Researcher: The target is the DUF3077 domain-containing protein from Pseudomonas reidholzensis: MKKIVPDPPQRNPFYASIHPDLFPPDALAHACELLRGVSSTLEAHCRVHTGEPGTPIVANAAHCTDTALALIEHVFDCCNGEGVVR

The starting antibody Fv, numbered sequentially along each chain, is: VH: QVQLVQSGAEVKKPGSSVKVSCEASGVIFSNSVFSWVRQAPGQGLEWMGGIFILLDAANYAQKFQGRVTITADGLTSTVYMELSRLRSEDTAVYFCARIKFFTKEYSGVTGIWGQGTMVTVSA VL: DIQMTQSPSSLSASVGDRVTITCRASQSVGLYLNWYQQKPGKAPSLLIFSASNLQSGVPSRFSGSGSGTDFTLTISSLQPEDFATYYCQQNYGSRWTFGQGTKVEIK

Structure prediction before any mutation:
């Protein structure tokens, strides 16, 4: 029996190249998914290596990632904005 | 409070164009994202395209590429959808909707909808 | 474009019945799957976003599940006001697509 194993599915084509017609809110949403993945990875690393040299540098990278997420979340909040418009 | 009010029903001949308006109130228009969805009589929902006002960036469903144009006027807080080269199968109710973002889910979905605009295409 | 296929196309059920509607995507959409309810003569309204999150004001008898390509909307105990057509919709890609709809009729 031949076992034909196809190449692994390409990651979302957006990650390999950015399509010209990618809608900006969708691009931001995908960027947030990537950043959340990075934040989770850095957090897990810091948990395993508590107190070791170099852990503060990785913790700072995690904080930078979380700040970027917060900034993009702020953009989405602006897109939801309501108020008196004349 | 938040409201989308669309222009009235239209009857059009094949080959012509229609431009439907959607006036938004109660929102920060310049930061808003809008979507257009149509529904032929007795049929399902069909996404046509959307626009991000801040960047004046629109995208379109593949089916309508080349026939649909979505634009906006910030002075009147109004979004427009224009569909050209009309055919009888373009007879439908056309809805605008404002996108609501759920930041924790990183997802934009339709929030508030307009009342719909009936466009009838007949010879 | 990502095709969304719903099953069944229509169904009839009695008040109190458990109703299950399925939706299949032609490729993975992750959790980017939403459910809408539309009553005759009205614009659609959001029920479920991101596969399983209930929109504010939606009764708890509605629930969503699934990820990737296979998704389910469940109404645990059908009520008379649940007579409507239900649509799934993916927002994974920049070009959104809806399923063809499932009409639910109450006996």
């Amino acid at each position: 029996m031949k076992k034909i194993v196809p190449d692994p599915p390409q990651r979302n084509p957006f990650y390999a190249s950015i399509h010209p017609d990618l809608f900006p809110p969708d691009a931001l949403a995908h960027a947030c998914e990537l950043l959340r993945g990075v934040s989770s990875t850095l957090e897990a690393h810091c948990r395993v290596h508590t107190g070791e040299p170099g852990t503060p540098i990785v913790a700072n990278a995690a904080h930078c990632t979380d700040t970027a997420l917060a900034l993009i979340e702020h953009v989405f909040d602006c897109c939801n904005g309501e108020g008196v418009v004349r | 409070q938040v409201q989308l009010v669309q222009s009235g029903a239209e009857v059009k001949k094949p080959g012509s164009s229609v431009k439907v308006s959607c006036e938004a109130s109660g929102v920060i228009f310049s930061n808003s994202v809008f979507s257009w969805v149509r529904q032929a009589p007795g049929q399902g929902l069909e996404w046509m395209g959307g626009i991000f006002i801040l960047l004046d960036a629109a995208n379109y469903a593949q089916k309508f590429q080349g026939r649909v144009t979505i634009t906006a006027d910030g002075l009147t807080s109004t979004v427009y959808m224009e569909l050209s080269r009309l055919r009888s199968e373009d007879t439908a109710v056309y809805f605008c909707a404002r996108i609501k973002f759920f930041t924790k889910e990183y997802s934009g979905v339709t929030g508030i909808w307009g009342q719909g605009t009936m466009v009838t295409v007949s010879a | 474009d990502i095709q969304m296929t719903q099953s069944p196309s229509s169904l009839s059920a009695s008040v109190g019945d458990r109703v299950t509607i399925t939706c299949r995507a032609s490729q993975s959409v992750g959790l980017y799957l939403n459910w809408y309810q539309q009553k005759p003569g009205k614009a659609p309204s959001l029920l479920i976003f991101s596969a399983s999150n209930l929109q504010s004001g939606v009764p708890s008898r509605f629930s969503g599940s699934g990820s990737g390509t296979d998704f389910t909307l469940t109404i645990s105990s059908l009520q008379p006001e649940d007579f409507a057509t239900y649509y799934c919709q993916q927002n994974y890609g920049s070009r959104w697509t809806f399923g063809q709809g499932t009409k639910v009729e109450i006996k």

Modeller: All structures and outcomes here are predicted rather than measured, so real binding may differ.

Researcher: The first variant takes VH glycine 26 to threonine, glycine 50 to serine and phenylalanine 101 to glutamate. What happens?

Modeller: Gly26 makes a backbone hydrogen bond with target Gly83, and Gly50 grazes target Phe23. Phe101 rests against target Pro25, Phe76 and Cys79, its backbone bonding to Asn80. The variant comes out behind the start in the prediction, with no reliable pose. A charge in that nonpolar patch may be costly, though no replacement is isolated.

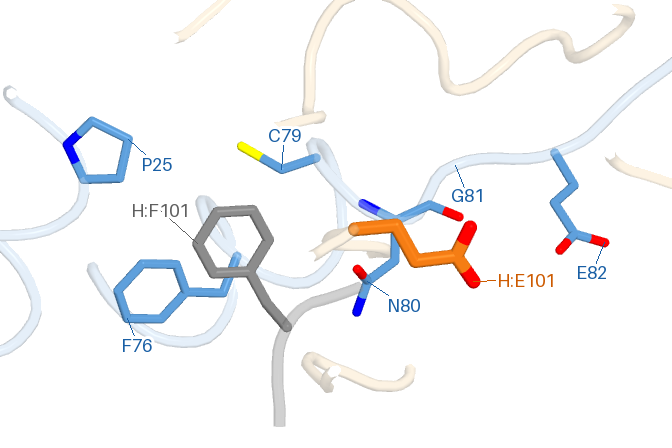
VH phenylalanine 101 (gray) to glutamate (orange), overlaid on the earlier pose, with target Pro25, Phe76 and Cys79 (blue). Throughout, dashed lines are the polar contacts of just the one model drawn; some don't hold up in repeat predictions, and the text doesn't count them.

Researcher: What about VH isoleucine 28 to tyrosine, phenylalanine 101 to valine and threonine 103 to asparagine?

Modeller: Ile28 lies against target Gly81 and Glu82, while Thr103 touches target Glu73 and, like Phe101, Phe76. By the model, this is less likely to bind than the start. Its placement is uncertain, but valine may be too small to replace the ring.

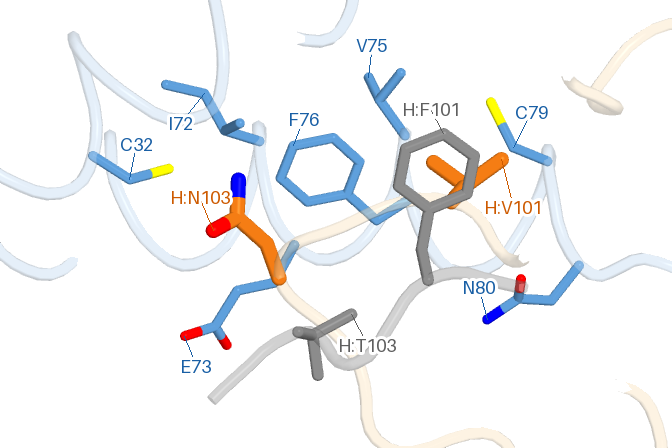
VH phenylalanine 101 to valine and threonine 103 to asparagine, overlaid near target Glu73, Phe76 and Cys79.

Researcher: And VH isoleucine 28 to asparagine, phenylalanine 52 to valine and phenylalanine 101 to leucine?

Modeller: Ile28 bonds through its backbone to target Gly81. Phe52 covers target Phe23 and Pro24, and shares Pro25 and Cys79 with VH Phe101. The replacements are predicted to destabilize the complex, so the start remains the running best. No clear pose emerges; losing both rings may leave that patch poorly covered.

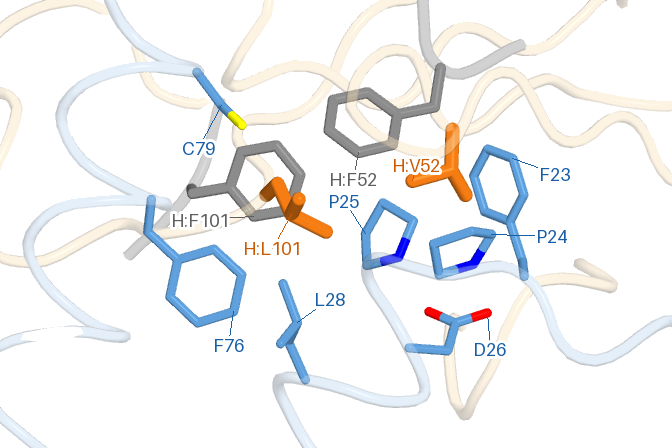
VH phenylalanine 101 to leucine and phenylalanine 52 to valine, overlaid near target Pro25, Phe76 and Cys79.

Researcher: How do VL tyrosine 32 to arginine and glycine 93 to leucine fare?

Modeller: Tyr32 hydrogen-bonds to target Glu33, and Gly93 brushes target Asp26. The pair falls behind in the prediction, without a dependable pose. Arginine should suit a nearby glutamate, so I suspect the leucine's bulk.

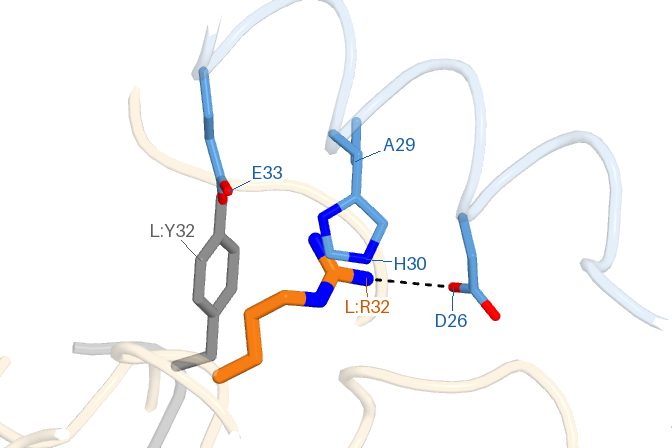
VL tyrosine 32 to arginine, with target Asp26, Ala29, His30 and Glu33.

Researcher: What about VH asparagine 59 to valine and serine 107 to threonine, with VL tyrosine 32 to arginine?

Modeller: Asn59 touches target Phe23, Ser107 has no lasting contact, and Tyr32 bonds to target Glu33. This variant comes out ahead in the prediction and becomes the running best.

VL Arg32 forms a salt bridge with target Glu33, bonds to Ala29's backbone and leans on His30. VH Val59 meets target Asp21 and Phe23, while VH Thr107 has no steady partner. Elsewhere, VH Val27 gains a backbone bond to target Gly83, and VH Phe52 loses target Phe23. Charge pairing and valine's nonpolar surface may both help.

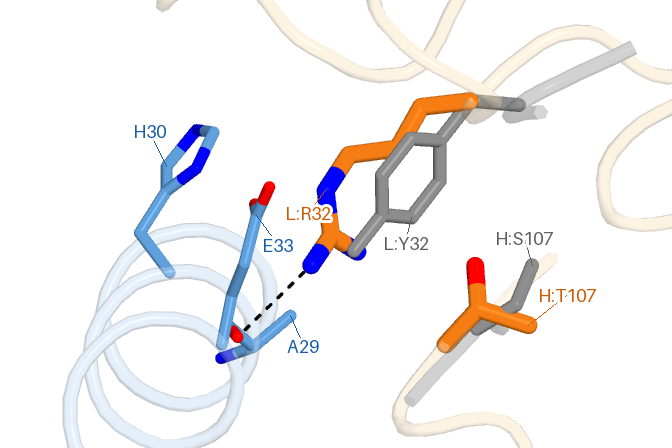
VL tyrosine 32 to arginine and VH serine 107 to threonine, with target Ala29, His30 and Glu33.

Researcher: What does VH glutamate 105 to proline do alone?

Modeller: Glu105 has no consistent contact with the target. The replacement is predicted to stabilize the complex and is carried forward. Proline has no steady contact either, so contacts do not explain the gain. It may stiffen the CDR-H3 loop or remove an unfavorable charge.

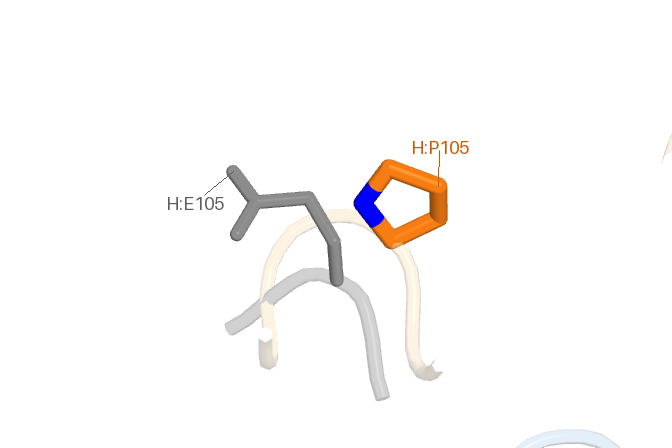
VH glutamate 105 to proline, with no target residue close enough to draw.

Researcher: And VL glycine 93 to leucine alone?

Modeller: Gly93 only skims target Asp26. The model makes this variant far less likely to bind than the running best, and cannot place it reliably. The loop may need glycine's small size or backbone freedom, which could also explain the earlier pair containing this leucine.

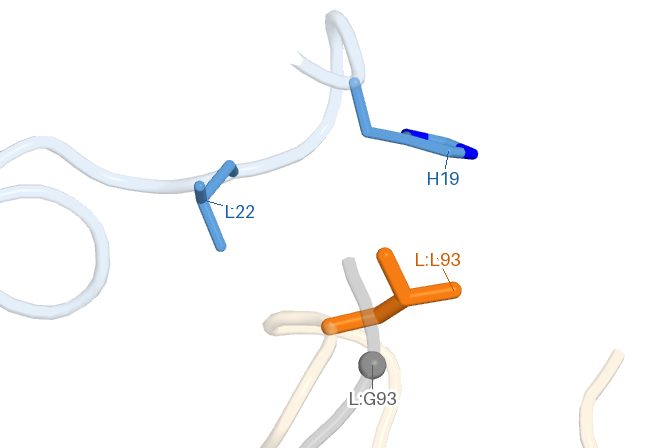
VL glycine 93 to leucine, with target His19 and Leu22.

Researcher: How about VH glycine 108 to proline?

Modeller: Gly108 also lightly touches target Asp26. This one lands far behind in the prediction. There is no trustworthy pose to explain why, but proline restricts the backbone, perhaps awkwardly with the present neighbors.

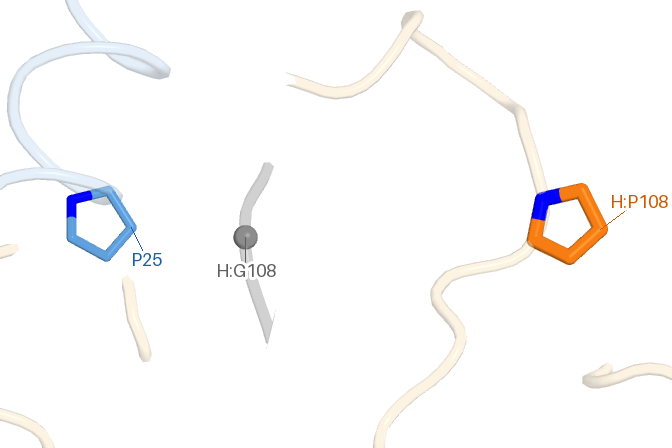
VH glycine 108 to proline, overlaid near target Pro25.

Researcher: What follows from VH isoleucine 28 to threonine and tyrosine 106 to phenylalanine, with VL asparagine 91 to leucine?

Modeller: Ile28 now contacts target Gly81 and Val85. Tyr106 sits among target Cys32, Leu69, Glu73 and Phe76, hydrogen-bonding to Glu73, and Asn91 grazes target Asp26. The set is predicted to destabilize the complex greatly, leaving the pose unresolved. Phenylalanine lacks the hydroxyl for that bond, although the other replacements may matter too.

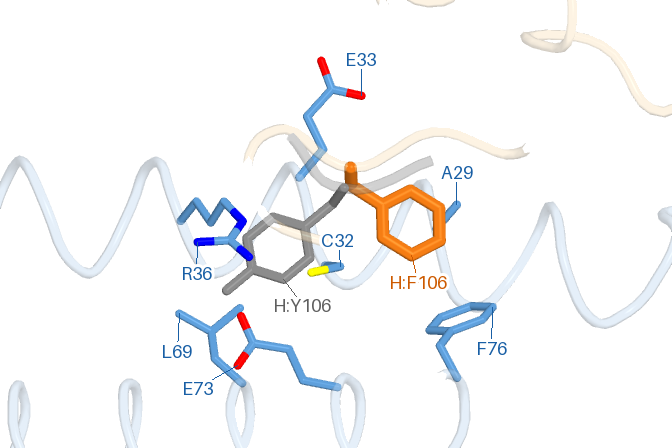
VH tyrosine 106 to phenylalanine, with target Cys32, Leu69, Glu73 and Phe76.

Researcher: And VH glycine 50 to serine by itself?

Modeller: Gly50 just reaches target Phe23. Binding is far less likely, by the model, and no firm pose emerges. Even a small side chain may crowd that ring or disturb the antibody's own packing. The first variant shares this replacement, so its result cannot simply be blamed on the glutamate.

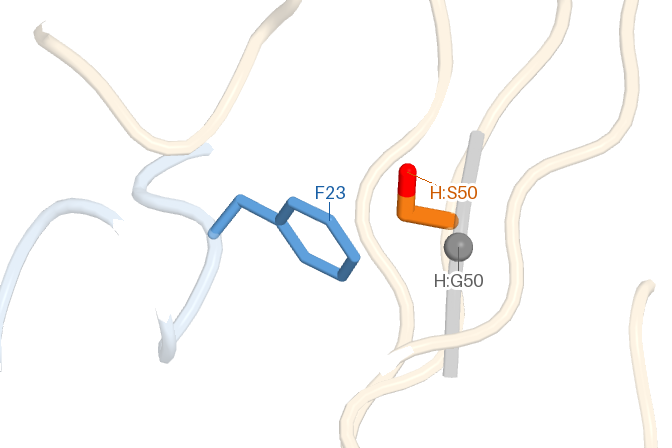
VH glycine 50 to serine, overlaid near target Phe23.

Researcher: What about VH lysine 100 to arginine and threonine 103 to lysine, with VL serine 94 to arginine?

Modeller: Lys100 brushes target Asn80, Thr103 touches target Glu73, and Ser94 touches target Leu22. The prediction puts this variant ahead, making it the running best.

VH Lys103 lies along target Glu73 and Phe76 and forms a salt bridge with Asp77. VL Arg94 hydrogen-bonds to target His19 and keeps Leu22. VH Arg100 stays peripheral, and VL Arg32 loses its salt bridge. The longer side chains at 103 and 94 plausibly help by reaching new polar partners.

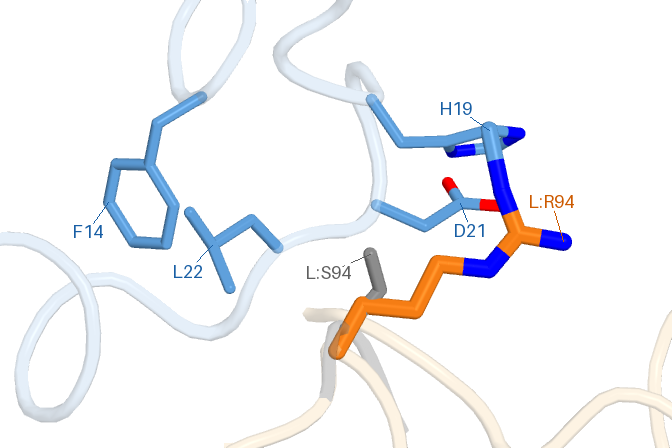
VL serine 94 to arginine, with target Phe14, His19, Asp21 and Leu22.

Researcher: How do VH proline 105 to glycine and VL arginine 32 to histidine compare?

Modeller: Pro105 skims target Glu33, while Arg32 rests on and bonds to target Ala29 and His30. The pair comes out behind in the prediction. His32 trades those contacts for a hydrogen bond to target Glu33, and Gly105 has no steady partner. VH Lys103 and Tyr106 also lose some packing. Shorter reach and a looser loop could each contribute.

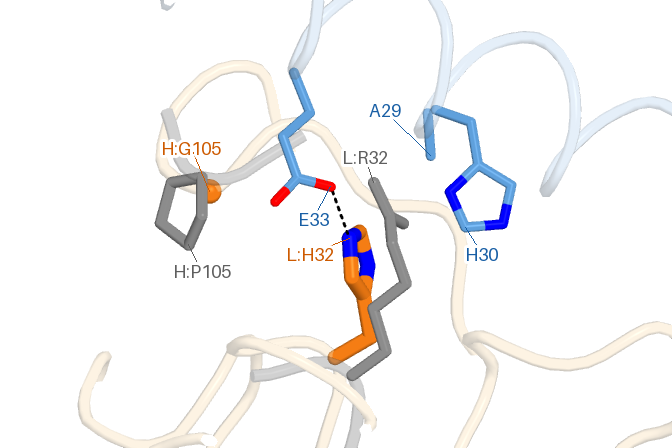
VL arginine 32 to histidine and VH proline 105 to glycine, with target Ala29, His30 and Glu33.

Researcher: And VH tyrosine 106 to asparagine with VL arginine 95 to tyrosine?

Modeller: Tyr106 now spans target Ala29, Cys32, Glu33, Arg36, Leu69, Glu73 and Phe76. Arg95 forms a salt bridge with target Asp21. A large destabilization is predicted. Asn106 keeps only target Cys32 and Phe76, and Tyr95 offers target Asp21 a neutral hydrogen bond. Losing the ring between the target's helices is probably costly, though it is not isolated here.

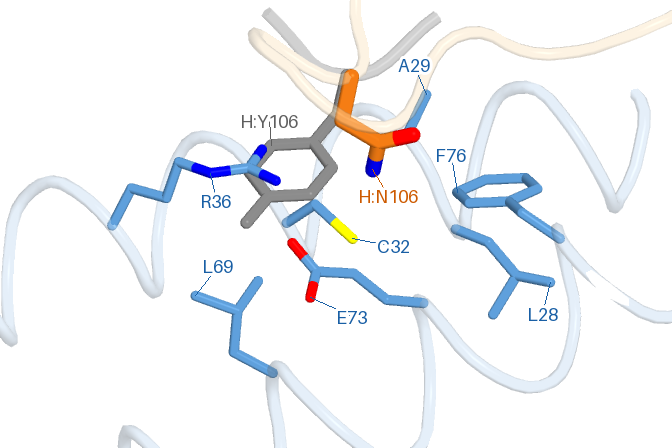
VH tyrosine 106 to asparagine, with target Cys32, Arg36, Leu69, Glu73 and Phe76.

Researcher: What about VH asparagine 31 to glycine, phenylalanine 52 to tyrosine and lysine 103 to leucine?

Modeller: Asn31 touches target Cys78, Phe52 covers target Pro24, Pro25 and Cys79, and Lys103 pairs with target Asp77. The variant falls far behind in the prediction, with no settled pose. Leucine cannot keep the salt bridge, and tyrosine's hydroxyl may fit the nonpolar patch poorly.

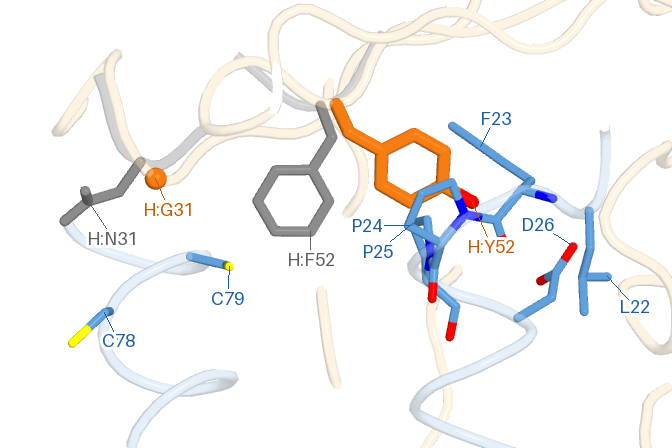
VH phenylalanine 52 to tyrosine and asparagine 31 to glycine, overlaid near target Pro24, Pro25, Cys78 and Cys79.

Researcher: And VH glycine 108 to proline with VL arginine 95 to histidine?

Modeller: Gly108 grazes target Asp26, and Arg95 pairs with target Asp21. By the model, this variant is more likely to bind, and both replacements are kept.

Pro108 fits against target Pro25 and Asp26. His95 hardly reaches target Asp21, but VL Arg94 takes over the salt bridge and adds a backbone bond to target Phe23. VH Phe52 also gains target Leu28. Since the same proline alone falls far behind in an earlier design, its effect seems to depend on its surroundings, perhaps VL Arg94 or His95.

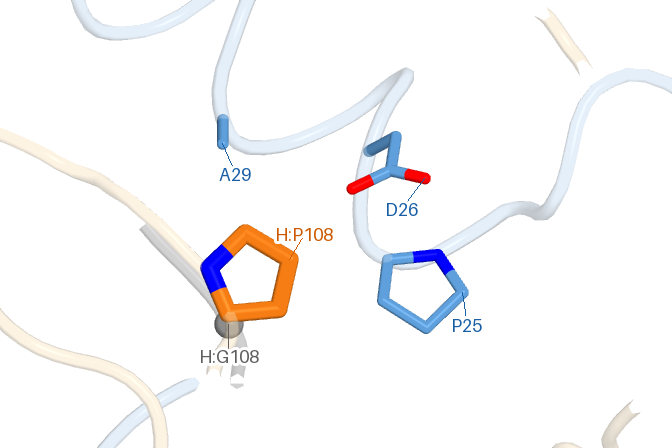
VH glycine 108 to proline, with target Pro25, Asp26 and Ala29.

Researcher: Which design is best overall?

Modeller: That last variant, which is far ahead of the start in the prediction and has a confidently modelled interface: VH: QVQLVQSGAEVKKPGSSVKVSCEASGVIFSNSVFSWVRQAPGQGLEWMGGIFILLDAAVYAQKFQGRVTITADGLTSTVYMELSRLRSEDTAVYFCARIRFFKKPYTPVTGIWGQGTMVTVSA VL: DIQMTQSPSSLSASVGDRVTITCRASQSVGLRLNWYQQKPGKAPSLLIFSASNLQSGVPSRFSGSGSGTDFTLTISSLQPEDFATYYCQQNYGRHWTFGQGTKVEIK

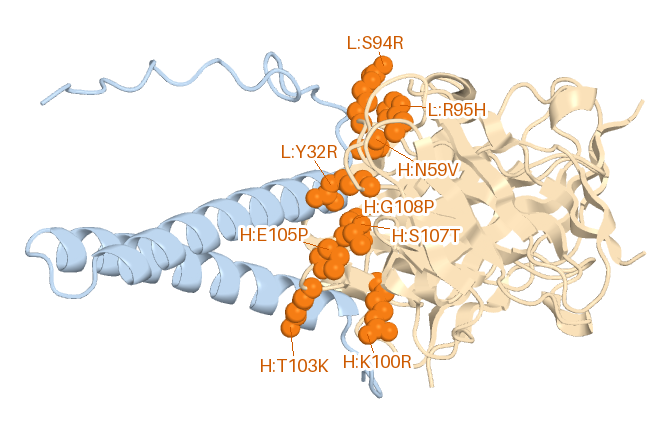
The final complex, with the target pale blue, the binder pale orange and side chains differing from the start as orange spheres.

Researcher: What does this target want from a binder?

Modeller: The predictions favor an aromatic core: VH Phe52 and Phe101 around target Pro25 and Cys79, and VH Tyr106 between the helices, bonding to target Glu73. Around it they favor long, positive side chains: VH Lys103 for target Asp77, VL Arg94 for target His19 and Asp21, and VL Arg32 for target Ala29 and His30. VH Gly26, Ile28 and Arg98 hold the target's backbone near Gly81. These preferences rest on modelled contacts and combined replacements.

Single replacements support proline at VH 105 and keeping glycine at VH 50 and VL 93, while proline at VH 108 is favored only alongside other changes. The predictions suggest avoiding added bulk at those two glycines, smaller residues in place of the core rings, and leaving target Asp21 or Asp77 without a positive partner.